# Antibody side-chain replacements at a site on Sulfurisphaera tokodaii GlmS

The site posed a problem of mixed chemistry: exposed aliphatic side chains lay among carboxylates, hydroxyls and arginines, so a binder had to cover nonpolar surface while satisfying the polar groups beside it. The target was glutamine--fructose-6-phosphate aminotransferase (GlmS) from Sulfurisphaera tokodaii, and the binder was an antibody Fv.

Target sequence: VIEEIKNAERVIVIGAGTSYHAGLYFSIELNRLGINSLPVIASEYYNVRSKKGDLVFAISQSGETIDVLQGIRMMRNSGAKIISLTNVIESAIARESDYKIYMRAGPEIGVAATKTFTTQLASILFILSVLKKENLKKMEK

Starting Fv: VH: QLQLQESGPGLVKPSETLTLTCTVSGGSISSRSYYWVWIRQPPGKGLEWIGSIYYSGRTYYNPSLKSRVTVSVDTSKNQFSLKLNSVAATDTALYYCARTDYGDSGSAFDIWGQGTLVTVSS VL: QSALTQPASVSGSPGQSITISCTGTSSDVGSYNLVSWYQQHPGKAPELMIYKVSNRPSGVSDRFSGSKSGNTASLTISGLQAEDEADYYCSSYTSDYTWVFGGGTKLTVL

Folding the sequences together gives this model.
């Protein structure tokens, strides 16, 4: 997954509602790392022309967000590869993705009640931290 | 408080075109959250989804009706419309407009108009 | 063509629980957690009772619950009351970017 992000010509980040805002943050940080990225409101997916070399990072807690599902179908039909960030194994969006990241691997068990937006951000921050570490290693060598 | 109200003729002759309008009040039709929907119910029968429209004009239609149906939106009037061509007796139904979203919080028809009966008769 | 199958009628006595089934295919109910249920009293518009298989909108009694297994979704109504007597419809998203409804179930409270 990290190598796909680093090697993409453009990372399109698609989400609806609060997932869009998490994706906007991710896209901003990717651009700061020198990775070309475009945040997309899922309901506006028709405004985006995708192509081979694009990587679509799809954010959906349920994996059943219809606007996201329809957007990734259109973009994959245009040659893009799809990474999904979901919380449901074998959801529609996860099944239709080339690569899958599940939000939950973290330790928050027993459940004081973790908010959906918070788990999205935690997953994004982890991905960014790995990308930042690899960037620093390259500069040192 | 968002409300939907259907309007249009109650009687249409066979082979003519049915045109209905839904007026959105208490909210804006120009929303990135919602899709605007037509659903019908023949007397004594079940519900049938006709089509949906996003405020920019993007549409989705029931394949069984697609050759005869057009759904359109007029954002300046806060309205969306149904046009059904070449009607027959089997198009007699109660026609509802409704709202849904395709985002994380929705994916159901959560607000409905009260419906308007359209009879196709010579 | 991919109408969802519901029993034509079900009945129960006050206080009992009943379940209404909604059977689709692998291209709709089986593939998506996007089943919703609607209650329709005579002369009234349908009202959303359950969405995304098992979620209740605000204001809907916790006597209403939903579930899904394979290609079949279920609406369960516990503690039946006279006002629950109505027609019930399921709906699902499909692989063809469309929506389908079940044929409806008339619930009679005895």
């Amino acid at each position: 997954v990290i190598e796909e992000i680093k090697n993409a010509e453009r990372v399109i980040v698609i989400g609806a509602g609060t997932s869009y805002h998490a994706g906007l943050y991710f896209s901003i940080e990717l651009n700061r790392l020198g990775i070309n990225s475009l945040p997309v409101i899922a309901s506006e997916y028709y405004n985006v022309r995708s192509k081979k070399g694009d990587l679509v990072f799809a954010i959906s807690q349920s994996g059943e967000t219809i606007d996201v599902l329809q957007g990734i179908r259109m973009m994959r039909n245009s040659g893009a590869k799809i990474i999904s960030l979901t919380n449901v194994i074998e959801s529609a969006i996860a099944r239709e993705s080339d690569y899958k990241i599940y939000m939950r691997a973290g330790p928050e068990i027993g459940v004081a009640a973790t908010k959906t937006f918070t788990t999205q951000l935690a997953s994004i921050l982890f991905i960014l931290s790995v990308l930042k570490k690899e960037n620093l290693k390259k500069m040192e060598k | 408080q968002l409300q939907l109200q259907e309007s249009g003729p109650g009687l249409v002759k066979p082979s003519e075109t049915l045109t209905l309008t839904c007026t959105v009040s208490g909210g804006s039709i120009s929303s990135r959250s919602y899709y605007w929907v037509w659903i019908r119910q023949p007397p004594g029968k079940g519900l049938e989804w006709i089509g949906s429209i996003y405020y920019s004009g993007r549409t989705y239609y029931n394949p069984s009706l697609k050759s005869r149906v057009t759904v359109s939106v007029d954002t300046s009037k806060n309205q969306f419309s149904l046009k059904l061509n070449s009607v027959a007796a089997t198009d007699t139904a109660l026609y509802y407009c409704a709202r849904t979203d395709y985002g994380d919080s929705g994916s159901a028809f959560d607000i409905w108009g009260q419906g308007t009966l359209v009879t196709v008769s010579s | 063509q991919s109408a969802l199958t519901q029993p034509a009628s079900v009945s129960g006595s006050p206080g009992q629980s009943i379940t209404i089934s909604c059977t689709g295919t692998s291209s709709d109910v089986g593939s998506y957690n996007l089943v919703s249920w609607y209650q329709q009293h005579p002369g009234k518009a349908p009202e959303l009772m359950i969405y995304k298989v098992s979620n209740r909108p605000s204001g809907v009694s916790d006597r209403f619950s939903g579930s899904k297994s394979g290609n079949t979704a279920s609406l369960t109504i516990s503690g039946l009351q006279a006002e629950d007597e109505a027609d019930y419809y399921c709906s699902s998203y499909t692989s063809d970017y469309t929506w389908v409804f079940g044929g409806g179930t008339k619930l009679t409270v005895l």

All structures and effects on binding were computed, not measured experimentally. Residues were numbered sequentially along each chain.

Initially, heavy-chain Y102 and light-chain L34, Y93 and W99 surrounded target I66, while heavy-chain R32, Y54 and R58 met the target stretch from I41 to Y46. Each mutant was built on and compared with the template, the best design up to that point.

1. Heavy-chain S to H at position 52 and S to D at position 107 left predicted binding about the same. Position 52 made no steady contact with either side chain. D107 packed against target I66, which serine had only grazed, but a carboxylate probably offered that nonpolar residue little. Neither replacement was kept.

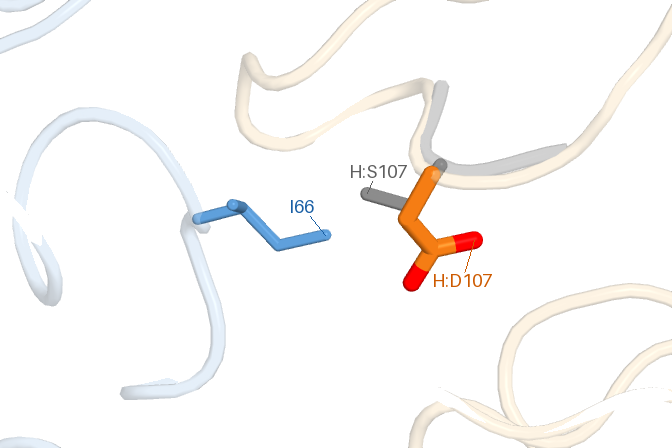
Heavy-chain S to D at position 107 beside target I66, with the old side chain gray, the new one orange and the target blue. Throughout, dashed lines are the polar contacts of just the one model drawn; the discussion ignores those that don't recur across predictions.

2. Heavy-chain S to N at position 52 was predicted to strengthen binding slightly. Neither residue engaged the target steadily, and heavy-chain Y60 lost its packing against target Q70, so the contacts did not explain the gain. This mutant became the template.

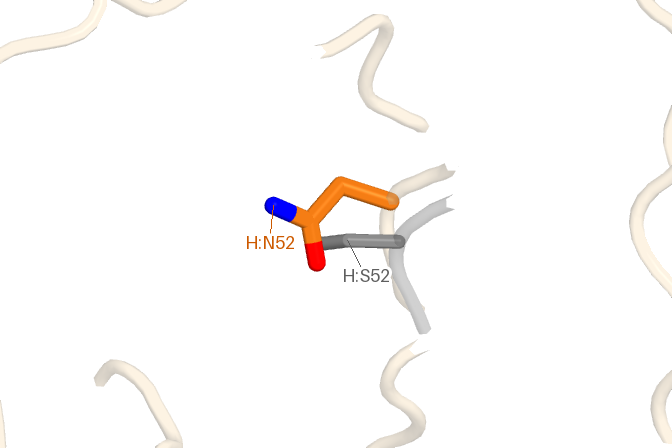
Heavy-chain S to N at position 52, with no target residue near enough to draw.

3. Light-chain T to A at position 94 scored level with the template. This CDR-L3 position had no lasting target contact before or after, and the template stood.

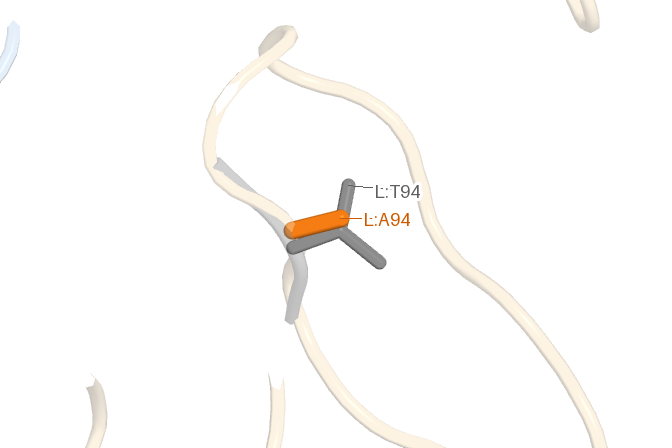
Light-chain T to A at position 94, with no target residue near enough to draw.

4. Three heavy-chain replacements, S to N at position 33, N to H at position 52 and T to H at position 100, were predicted to weaken binding. Only H100 reached the target, brushing I66, while heavy-chain S56 gained a hydrogen bond to target Y46. These contacts gave no clear cause, and the mutant was discarded.

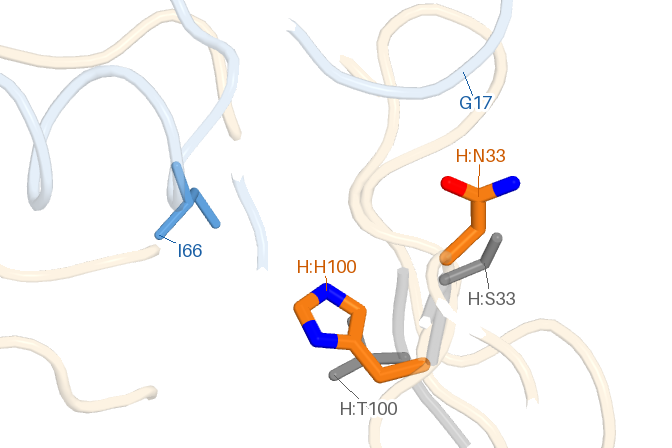
Heavy-chain T to H at position 100 and S to N at position 33, with target G17 and I66.

5. With heavy-chain N to H at position 52 and D to E at position 104, plus light-chain T to A at position 94, predicted binding was essentially unchanged. D104 had hydrogen-bonded to target S19 and T65; the longer glutamate bonded to target S60, S62, T65 and the Q61 and S62 backbone. The added bonds may only have repaid the cost of displacing water. Nothing was carried forward.

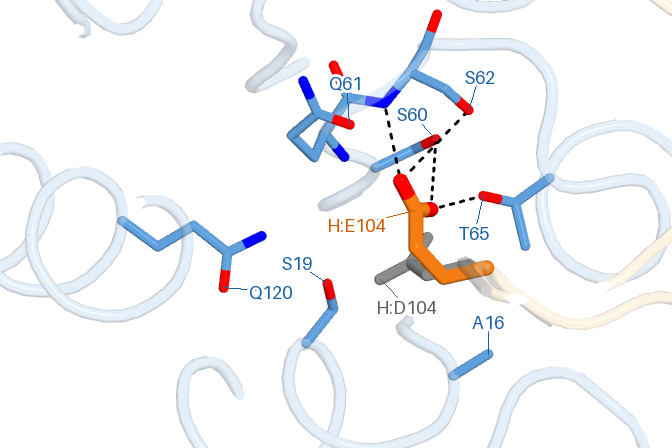
Heavy-chain D to E at position 104, with target S19, S60, Q61, S62 and T65.

6. Heavy-chain N to H at position 52 and S to R at position 56, with light-chain S to G at position 95, scored slightly above the template. Where serine had made no steady contact, R56 packed against target E44 and formed a salt bridge, while heavy-chain R32 lost its own bridge to E44. H52 remained unengaged, and G95 grazed target Q70 and R73. The new charge pairing plausibly helped, but was not tested alone. All three replacements entered the template.

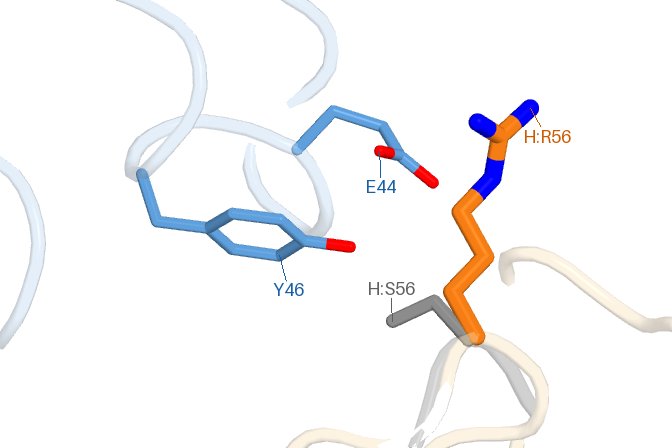
Heavy-chain S to R at position 56, with target E44 and Y46.

7. Heavy-chain R to S at position 56, with light-chain S to Y at position 31 and G to S at position 95, made little difference to predicted binding. The salt bridge to target E44 disappeared. Y31 kept the backbone hydrogen bond to target R95, packed against it and bonded to target E96, possibly offsetting that loss. The template was retained.

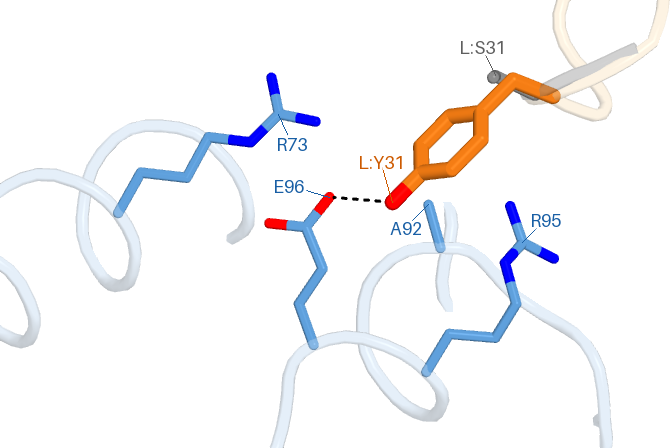
Light-chain S to Y at position 31, with target R73, A92, R95 and E96.

8. Heavy-chain R to Y at position 32, D to E at position 104 and S to V at position 107 scored on a par with the template. Y32 added packing against target E44. E104 traded bonds to the target's S60–T65 loop for bonds to T18, and position 107 grazed target V111 instead of E64 and I66. Contacts seemed relocated rather than improved, and the mutant was set aside.

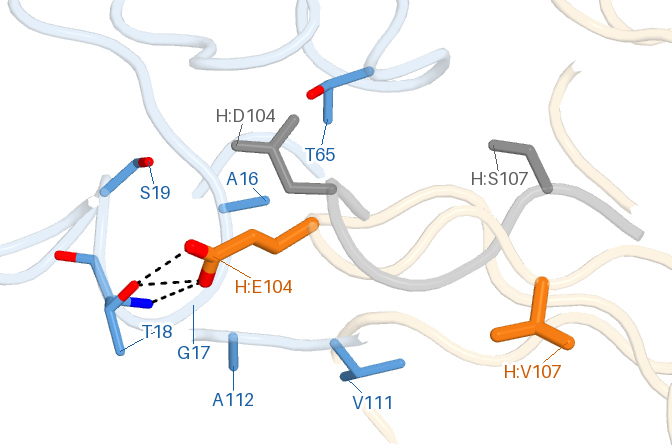
Heavy-chain D to E at position 104 and S to V at position 107, with target T18, T65, V111 and A112.

9. Heavy-chain R to S at position 56 and D to E at position 104, with light-chain G to S at position 95, were predicted to destabilize the complex. E104 kept the aspartate's hydrogen-bond partners, but the bridge to target E44 vanished, and light-chain Y97 lost contacts with target Y45, I66 and D67. Mutant 7 had shared both reversions, suggesting that its light-chain Y31 compensated where E104 did not. The template stood.

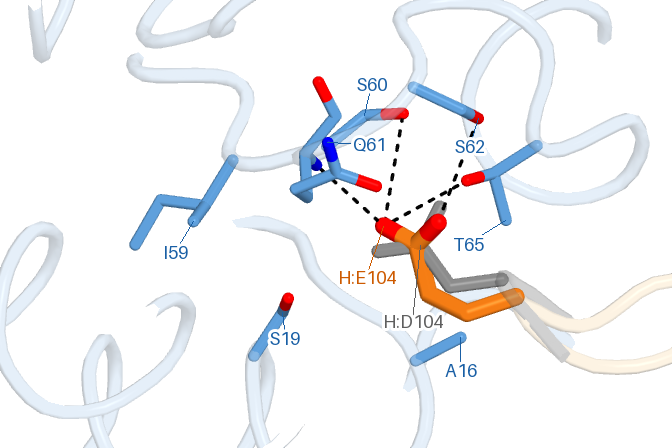
Heavy-chain D to E at position 104, with target S60, Q61, S62 and T65.

10. Heavy-chain R to Y at position 32, made alone, left predicted binding about the same. Tyrosine preserved the packing against target I41 and the backbone bond to target S43. It gained packing against target E44 as heavy-chain R56 lost it, apparently an even exchange, and was not adopted.

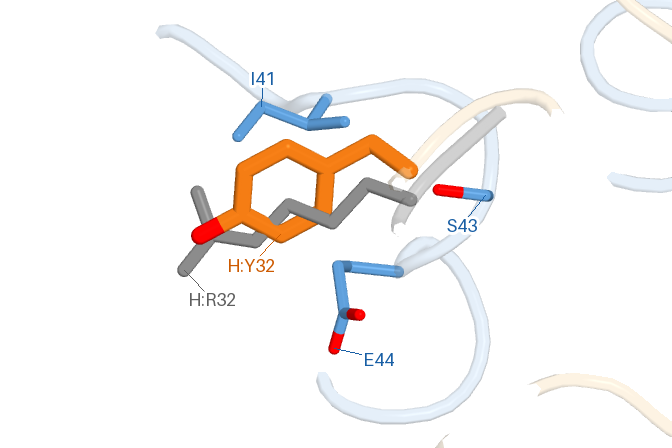
Heavy-chain R to Y at position 32, with target I41, S43 and E44.

11. With heavy-chain R to Y at position 32 and S to T at position 33, plus light-chain T to A at position 94, predicted binding was stronger. Y32 held the contacts with target I41 and S43, T33 lightly touched target A16 and G17, and A94 stayed unengaged. Heavy-chain Y102 lost its backbone bonds to target I66 and D67, so the contacts explained the gain poorly. Because Y32 and A94 had each been neutral alone, threonine's extra methyl group or the combination may have mattered. This mutant became the template.

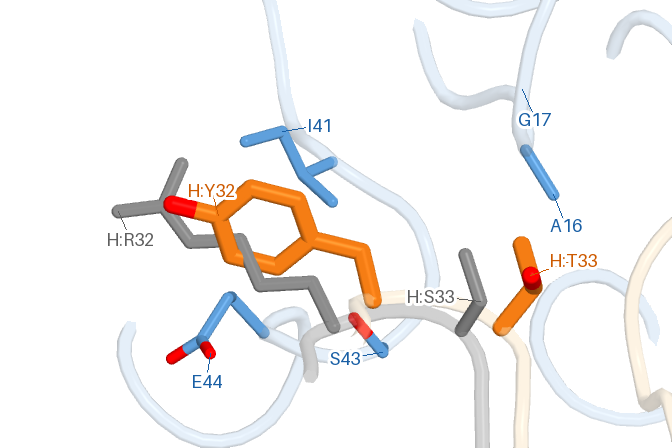
Heavy-chain R to Y at position 32 and S to T at position 33, with target A16, G17, I41, S43 and E44.

12. Heavy-chain Y to N at position 60 and S to V at position 107, with light-chain D to S at position 96, scored level with the template. Y60 no longer had a steady target contact to lose, V107 gave up only glancing ones, and S96 merely brushed target Q70 and R73. None was kept.

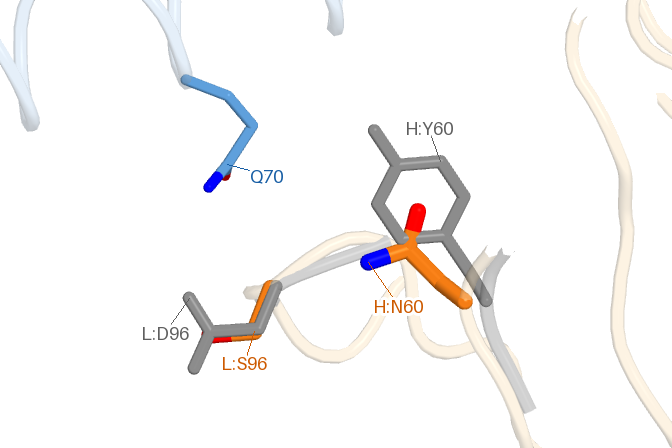
Light-chain D to S at position 96 and heavy-chain Y to N at position 60, with target Q70.

13. Heavy-chain Y to L at position 54 was predicted to weaken binding. Tyrosine had both packed against and hydrogen-bonded to target S43 and E44; leucine, shorter and without a hydroxyl, scarcely reached S43. Heavy-chain R58 also lost its bond to the S43 backbone. This polar patch apparently needed more than a hydrophobic side chain, and Y54 stayed.

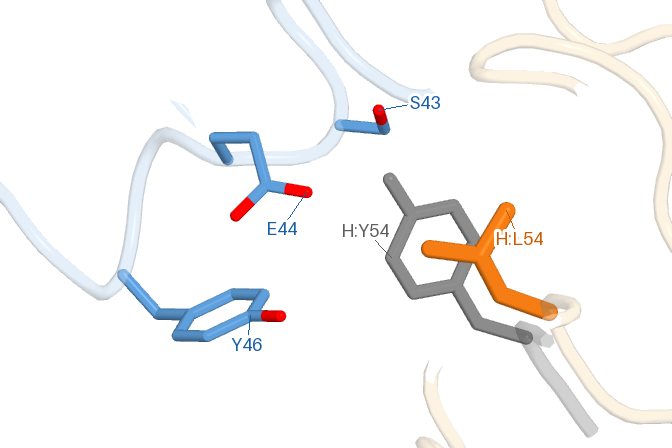
Heavy-chain Y to L at position 54, with target S43, E44 and Y46.

14. Heavy-chain Y to R at position 32 and Y to N at position 60, with light-chain D to S at position 96, scored slightly below the template. Arginine matched tyrosine's contacts with target I41 and S43, leaving the decline unexplained. The other two replacements had been tolerated in mutant 12, hinting at a mild preference for Y32 in this background. The template was retained.

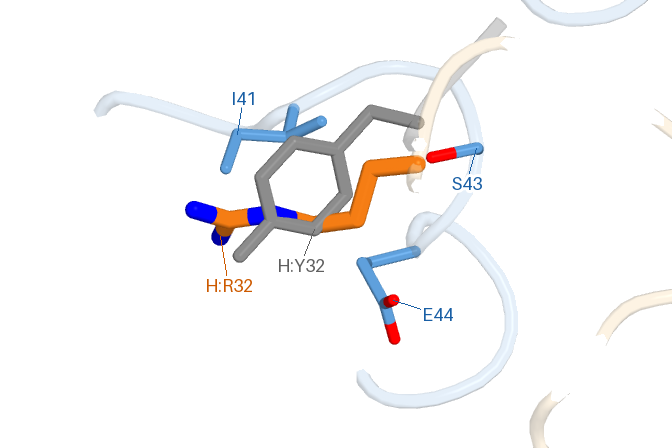
Heavy-chain Y to R at position 32, with target I41, S43 and E44.

15. After heavy-chain Y to M at position 32 and S to Y at position 107, with light-chain Y to F at position 97, predicted binding was weaker. M32 preserved the existing contacts, and Y107 found no steady partner. F97 packed against target Y45, I66 and Q70 but, lacking the hydroxyl, lost the hydrogen bond to target D67. That loss was a plausible cause, though not isolated, and the mutant was discarded.

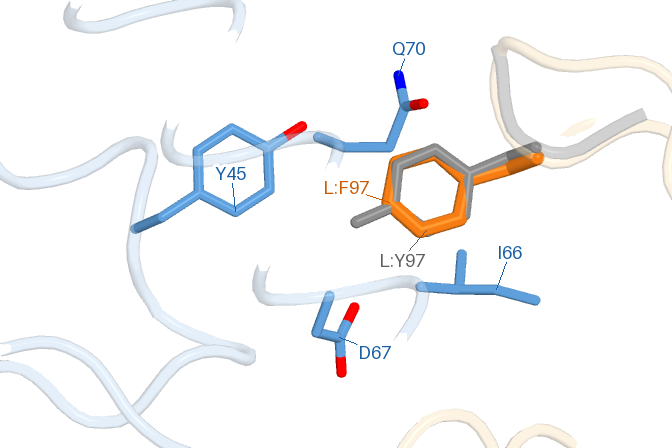
Light-chain Y to F at position 97, with target Y45, I66, D67 and Q70.

Mutant 11 was the best design overall, with a confidently modelled interface and far stronger predicted binding than the starting Fv. It carried heavy-chain Y32, T33, H52 and R56 and light-chain A94 and G95.

Final Fv: VH: QLQLQESGPGLVKPSETLTLTCTVSGGSISSYTYYWVWIRQPPGKGLEWIGHIYYRGRTYYNPSLKSRVTVSVDTSKNQFSLKLNSVAATDTALYYCARTDYGDSGSAFDIWGQGTLVTVSS VL: QSALTQPASVSGSPGQSITISCTGTSSDVGSYNLVSWYQQHPGKAPELMIYKVSNRPSGVSDRFSGSKSGNTASLTISGLQAEDEADYYCSSYAGDYTWVFGGGTKLTVL

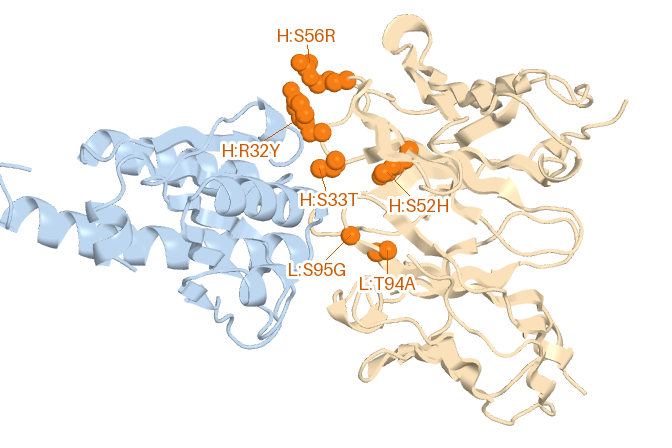
The final complex, with the target pale blue, the binder pale orange and side chains that differ from the start as orange spheres.

The predictions favored a largely aromatic enclosure of target I66, formed by heavy-chain Y102 and light-chain L34, Y93, Y97 and W99, with tyrosines bonding to its polar neighbors: heavy-chain Y35 and light-chain Y97 to target D67, and light-chain Y93 to target Q70. Light-chain Y32 covered target L69, R73 and A92, although most of these binder positions were never varied. Against the target's S60–T65 loop, aspartate sufficed at heavy-chain position 104, and glutamate showed no advantage.

Along target I41 to Y46, the predictions most clearly favored heavy-chain Y54, which supplied both a ring and a hydroxyl. Combined replacements gave more tentative support to heavy-chain arginine at position 56, opposite target E44, and to tyrosine and threonine at positions 32 and 33. The predictions argued against removing tyrosines that bonded to target carboxylates, against giving up the E44 salt bridge without compensation, and against assuming that added contacts meant stronger binding.